Side-chain replacements in a minibinder against prefoldin subunit beta

The target, prefoldin subunit beta: MDNPNTQDIQALVQELQLARNQIQTVSTQINEISLTLESLSKQDKNRPVFRAVGNLLLEVDDRDELVNELSTSKETFESHLQRMVERENELRSQYDSVVSSME

The starting binder, 71 residues long: QERLSKDEVVALLRRMLRRGREQGDEEMTAEVAAFLRRVLEAPDDAEYLVTHFPLPNRKGEIAMSMVIIPL

The site combines strands and helices. The target's strands, Val49 to Val53 and Leu56 to Glu59, offer backbone groups for hydrogen bonding and nonpolar side chains such as Phe50 and Leu57. Its helices contribute Ile33, Leu66 and Leu70, among polar residues such as Glu32, Thr36 and Glu69.

All structures and outcomes here come from computation, not from experiment. Each trial makes one or two replacements in the parent, the best binder so far, and is judged against it.

1. With p.Phe53Val, in the binder's second strand, the modelled interface improves greatly. The starting binder cannot be placed reliably on the target, so the contacts of Phe53 are unknown. Val53 rests against target Glu32, Ile33 and Leu70. A compact, beta-branched side chain suits a strand and probably fits where a ring cannot. This variant becomes the parent.

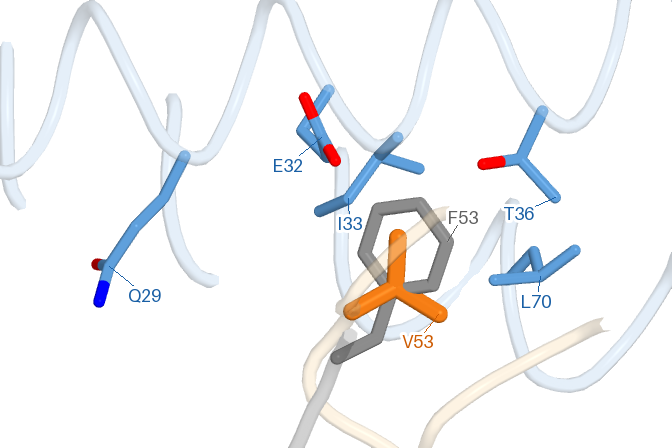
Replacement p.Phe53Val, with the old side chain gray, the new one orange, and target residues including Glu32, Ile33 and Leu70 blue. Here and below, any dashes link polar atoms that lie close in one sampled model; the discussion ignores those that don't recur across predictions.

2. Replacement p.Phe35Tyr, in the second helix, leaves the modelled interface about the same. Either ring lies against target Phe50, and the added hydroxyl finds no partner on the target. The parent stands.

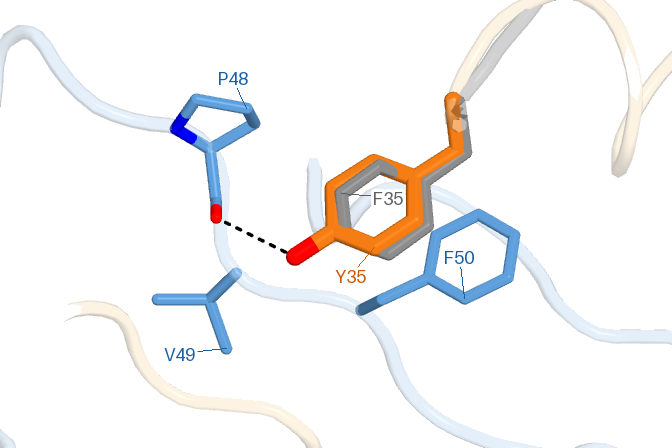
Replacement p.Phe35Tyr beside target Pro48, Val49 and Phe50.

3. In the first helix, p.Arg19Leu makes no appreciable difference. Neither side chain holds a lasting contact with the target, which may be why losing the charge matters so little. Arg19 stays.

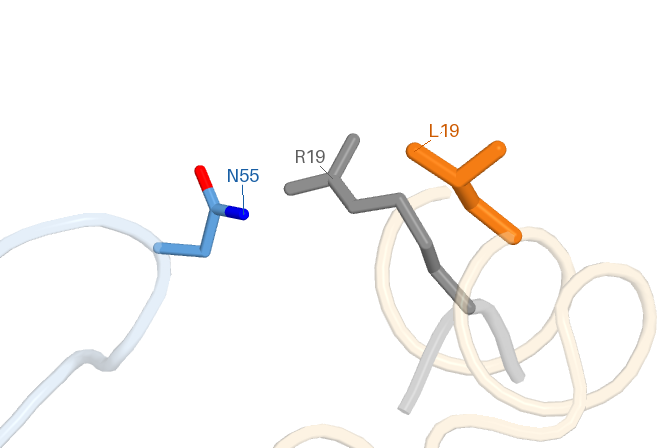
Replacement p.Arg19Leu, shown with target Asn55.

4. Pairing p.Leu55Tyr in the second strand with p.Val67Met in the third makes the modelled interface deteriorate sharply. Tyr55 keeps leucine's contacts with target Arg51, Leu66, Glu69 and Leu70 and adds a hydrogen bond to Glu69. Met67 leans on target Arg51, which valine only grazes, and binder Ser65 gains a hydrogen bond to the backbone of target Ala52. However, binder Thr51 and Pro56 lose their packing against target Glu32 and Glu69, respectively. The ring may displace its neighbours, but this trial cannot separate the two replacements. Both are dropped.

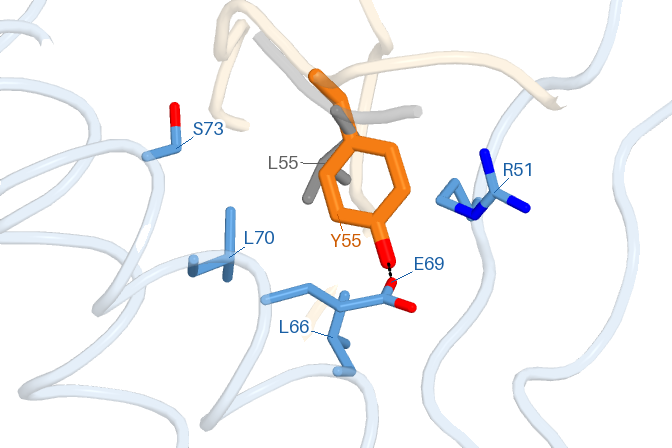
Replacement p.Leu55Tyr among target Arg51, Leu66, Glu69 and Leu70.

5. After p.Phe35Gln, the modelled interface is essentially unchanged. Glutamine meets target Phe50 as the ring does, and binder Val39 now reaches it too. An aromatic group appears dispensable here, though the parent keeps Phe35.

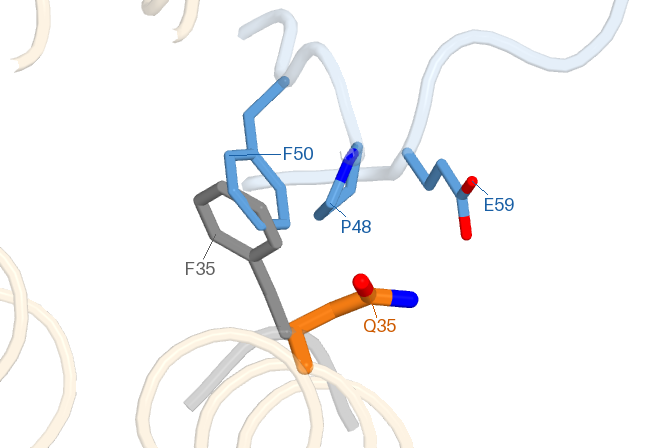
Replacement p.Phe35Gln with target Pro48, Phe50 and Glu59.

6. The third-strand replacement p.Ile68Met is neutral. Both residues pair with target Phe50 through a hydrogen bond between backbones, which needs no particular side chain. Ile68 is retained.

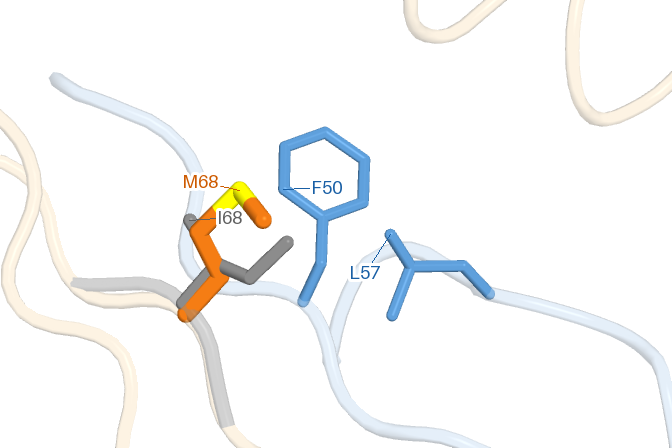
Replacement p.Ile68Met near target Phe50 and Leu57.

7. With p.Arg58Trp, in a binder loop, the modelled interface holds level. Arginine only brushes target Leu56 and Leu58, and tryptophan makes no persistent contact, so its large nonpolar surface seems to go unused. Arg58 remains.

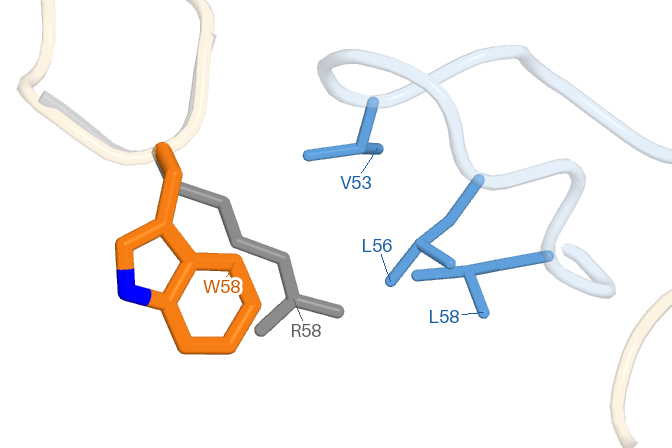
Replacement p.Arg58Trp with target Val53, Leu56 and Leu58.

8. The modelled interface, after the single replacement p.Leu55Phe, deteriorates. Phenylalanine still meets target Arg51, Leu66 and Leu70 but gives up Glu69. As in trial 4, binder Ser65 gains its hydrogen bond while binder Thr51 and Pro56 lose their packing. The repeated pattern suggests that a rigid ring fits this spot less well than leucine, which stays.

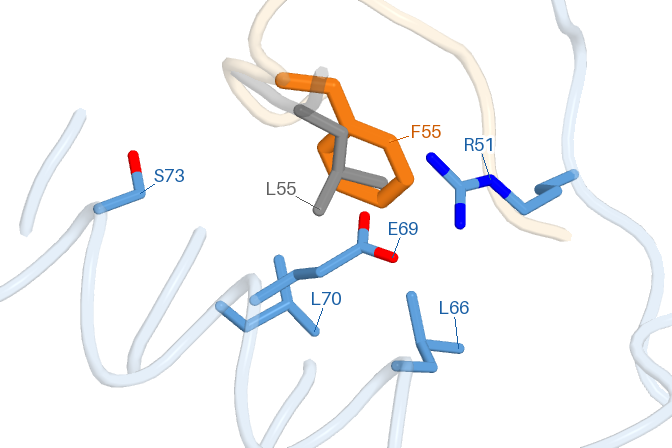
Replacement p.Leu55Phe among target Arg51, Leu66, Glu69 and Leu70.

9. Replacement p.His52Tyr, in the second strand, has little effect. Either residue hydrogen-bonds to target Glu32 through its own backbone, so the choice of ring is probably incidental. The parent is kept.

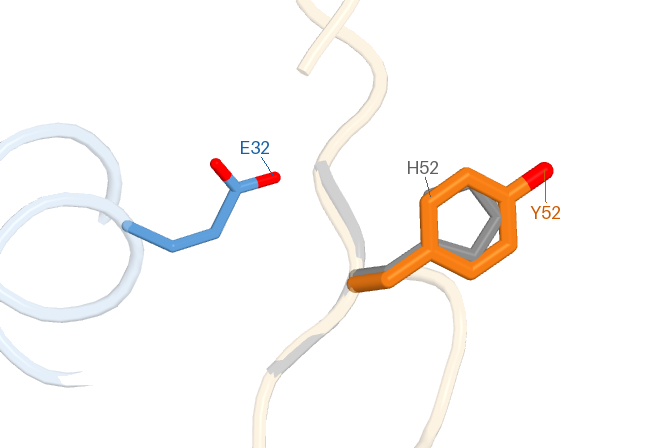
Replacement p.His52Tyr beside target Glu32.

10. At the end of the third strand, p.Pro70Trp leaves the modelled interface much as it is. Proline lies against target Arg47, Pro48 and Val49. Tryptophan keeps the first two, and its backbone hydrogen-bonds to target Gln43. Meanwhile binder Ile69 loses contact with target Thr36 and Ser39, so gains and losses may cancel. The replacement is not adopted.

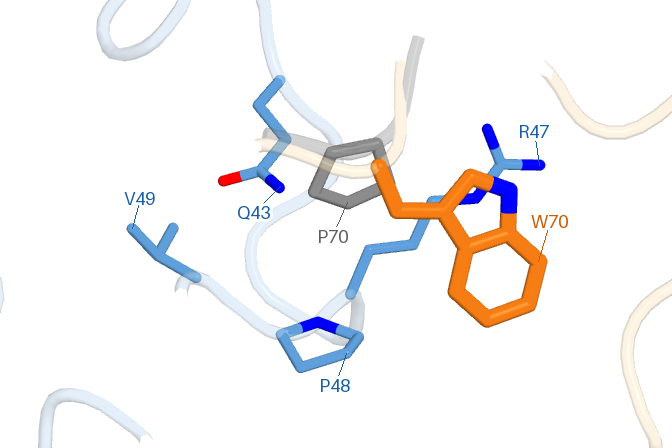
Replacement p.Pro70Trp with target Gln43, Arg47, Pro48 and Val49.

11. Replacement p.Glu31Ser, in the second helix, improves the modelled interface. Glutamate rests on target Leu58, whereas serine touches target Leu56 and hydrogen-bonds to the backbone of target Leu57. A short hydroxyl side chain plausibly satisfies the strand's backbone without holding a charge beside leucines. Ser31 is carried forward.

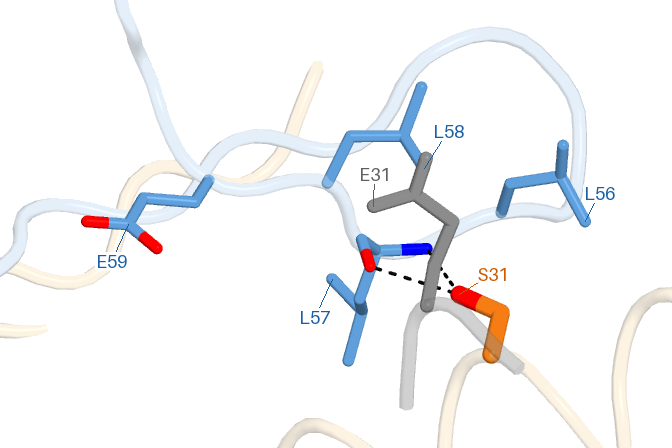
Replacement p.Glu31Ser alongside target Leu56, Leu57 and Leu58.

12. Together, p.Glu27Asp and p.Arg38Glu, both in the second helix, produce no clear change. The shorter Asp27 only skims target Leu56, against which glutamate packs. Glu38 still touches target Pro48 but loses arginine's salt bridge to target Glu59, and contact with target Leu57 passes from binder Met66 to Ile68. The contacts do not explain why the charge reversal is tolerated. Neither replacement is kept.

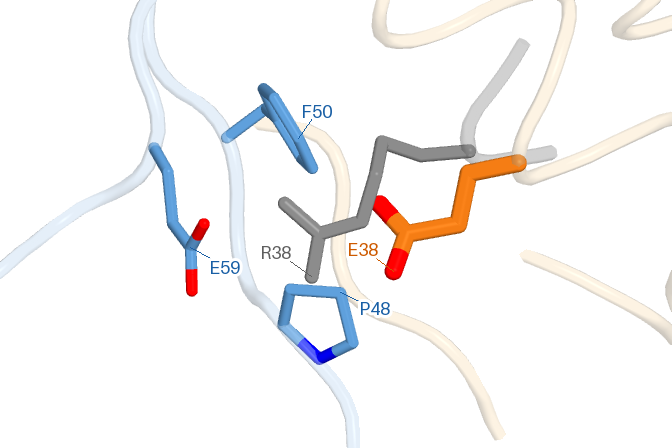
Replacement p.Arg38Glu near target Pro48, Phe50 and Glu59.

13. When p.Gln1Ser at the amino terminus accompanies p.Pro70Gln, the modelled interface improves. Ser1 keeps its backbone hydrogen bond to target Glu32 and adds one from its side chain, while giving up target Leu35. Gln70 retains target Arg47 and Pro48 but not Val49, and its backbone now bonds to target Gln43 and the backbone of Pro48. Binder Met28, Thr51 and Ile69 lose packing against target Asn55, Glu32 and Thr36, respectively. Removing proline frees a backbone NH and may extend strand pairing, but tryptophan also frees it without benefit, and neither replacement here is tested alone. Both enter the parent.

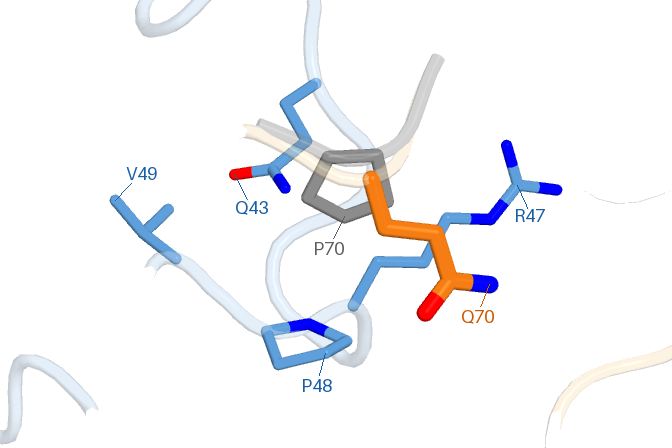
Replacement p.Pro70Gln with target Gln43, Arg47, Pro48 and Val49.

14. With p.Phe35Ala, the modelled interface improves. Alanine touches target Phe50 and Leu57, as phenylalanine does in this parent. Binder Val39 and Ile68 gain packing against target Phe50 and binder Met28 regains target Asn55, although binder Met66 loses target Leu57. A methyl group may let the helix settle closer than the larger tyrosine or glutamine allows, though those variants have an earlier parent. Ala35 is kept.

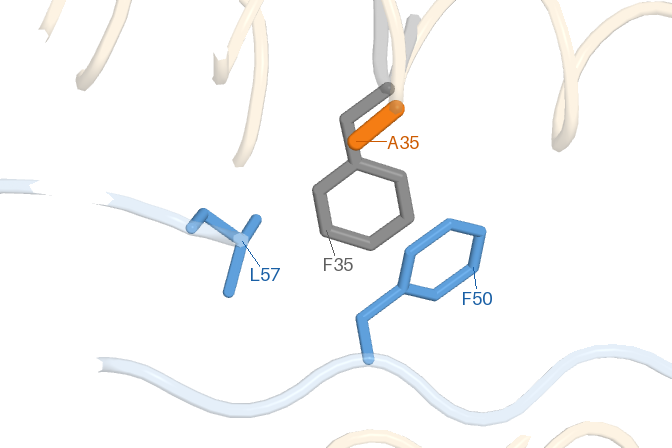
Replacement p.Phe35Ala beside target Phe50 and Leu57.

15. Reversing a charge with p.Glu27Arg leaves the modelled interface steady. Both side chains lie against target Leu56, presumably through their methylene groups, whatever the charge at the tip. Glu27 stays.

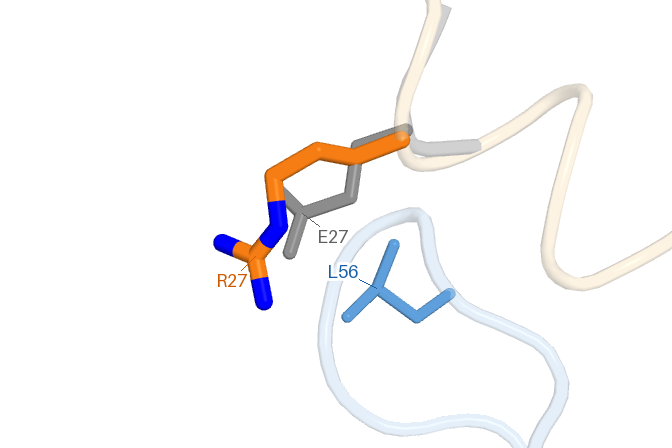
Replacement p.Glu27Arg next to target Leu56.

16. Combining p.Asp25Glu, in a loop, with p.Met28Glu, in the second helix, makes little difference. Asp25 hydrogen-bonds to target Asn55, which Glu25 scarcely reaches. Glu28 keeps methionine's packing there and supplies a hydrogen bond of its own, while binder Met16 loses target Leu57. One polar contact seems to stand in for another, and the parent is retained.

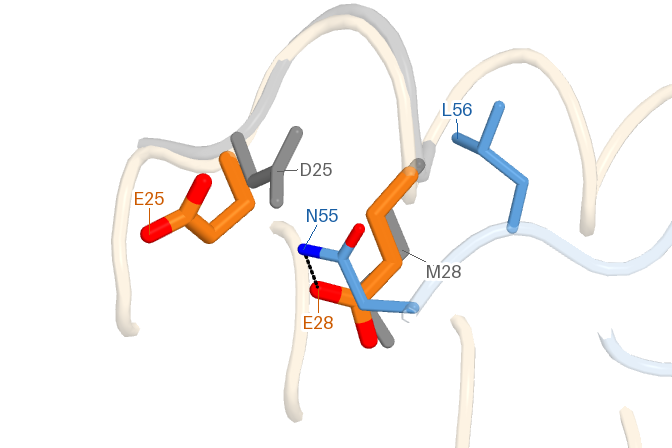
Replacements p.Asp25Glu and p.Met28Glu with target Asn55 and Leu56.

The best design of the series is that of trial 14, carrying p.Gln1Ser, p.Glu31Ser, p.Phe35Ala, p.Phe53Val and p.Pro70Gln. It ranks far above the start, and its interface is predicted with confidence.

Its sequence: SERLSKDEVVALLRRMLRRGREQGDEEMTASVAAALRRVLEAPDDAEYLVTHVPLPNRKGEIAMSMVIIQL

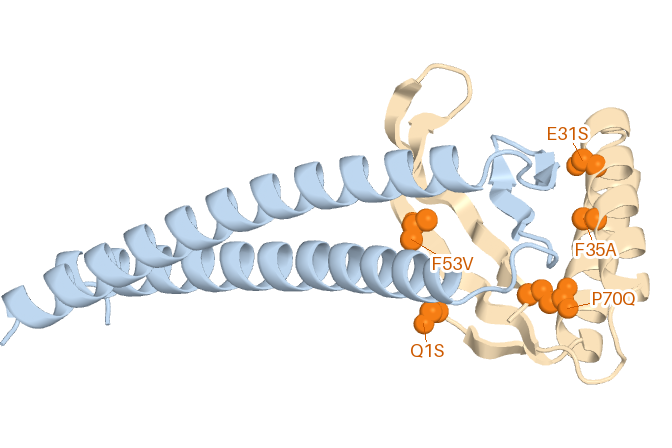
The final complex, with the target pale blue, the binder pale orange and the side chains that differ from the start as orange spheres.

Against the target's helices, the predictions favor aliphatic side chains of modest size on the binder: valine at position 53 and leucine at 55. Against the target's strands they favor small residues on the binder's second helix, with Ser31 bonding to the backbone of target Leu57 and Ala35 resting on target Phe50 and Leu57. Binder Met66, Ile68 and Gln70 pair through their backbones with target Ala52, Phe50 and Pro48, so these positions appear to need residues that preserve the strand. Gln70 is supported only in combination with Ser1.

The main thing the predictions disfavor is an aromatic ring at binder position 53 or 55. They show no advantage in added bulk at binder positions 52, 58 or 70, or in the charge changes tried at 19, 27, 28 and 38. At this site, close fit and backbone hydrogen bonding appear to matter more for predicted binding than extra surface or charge.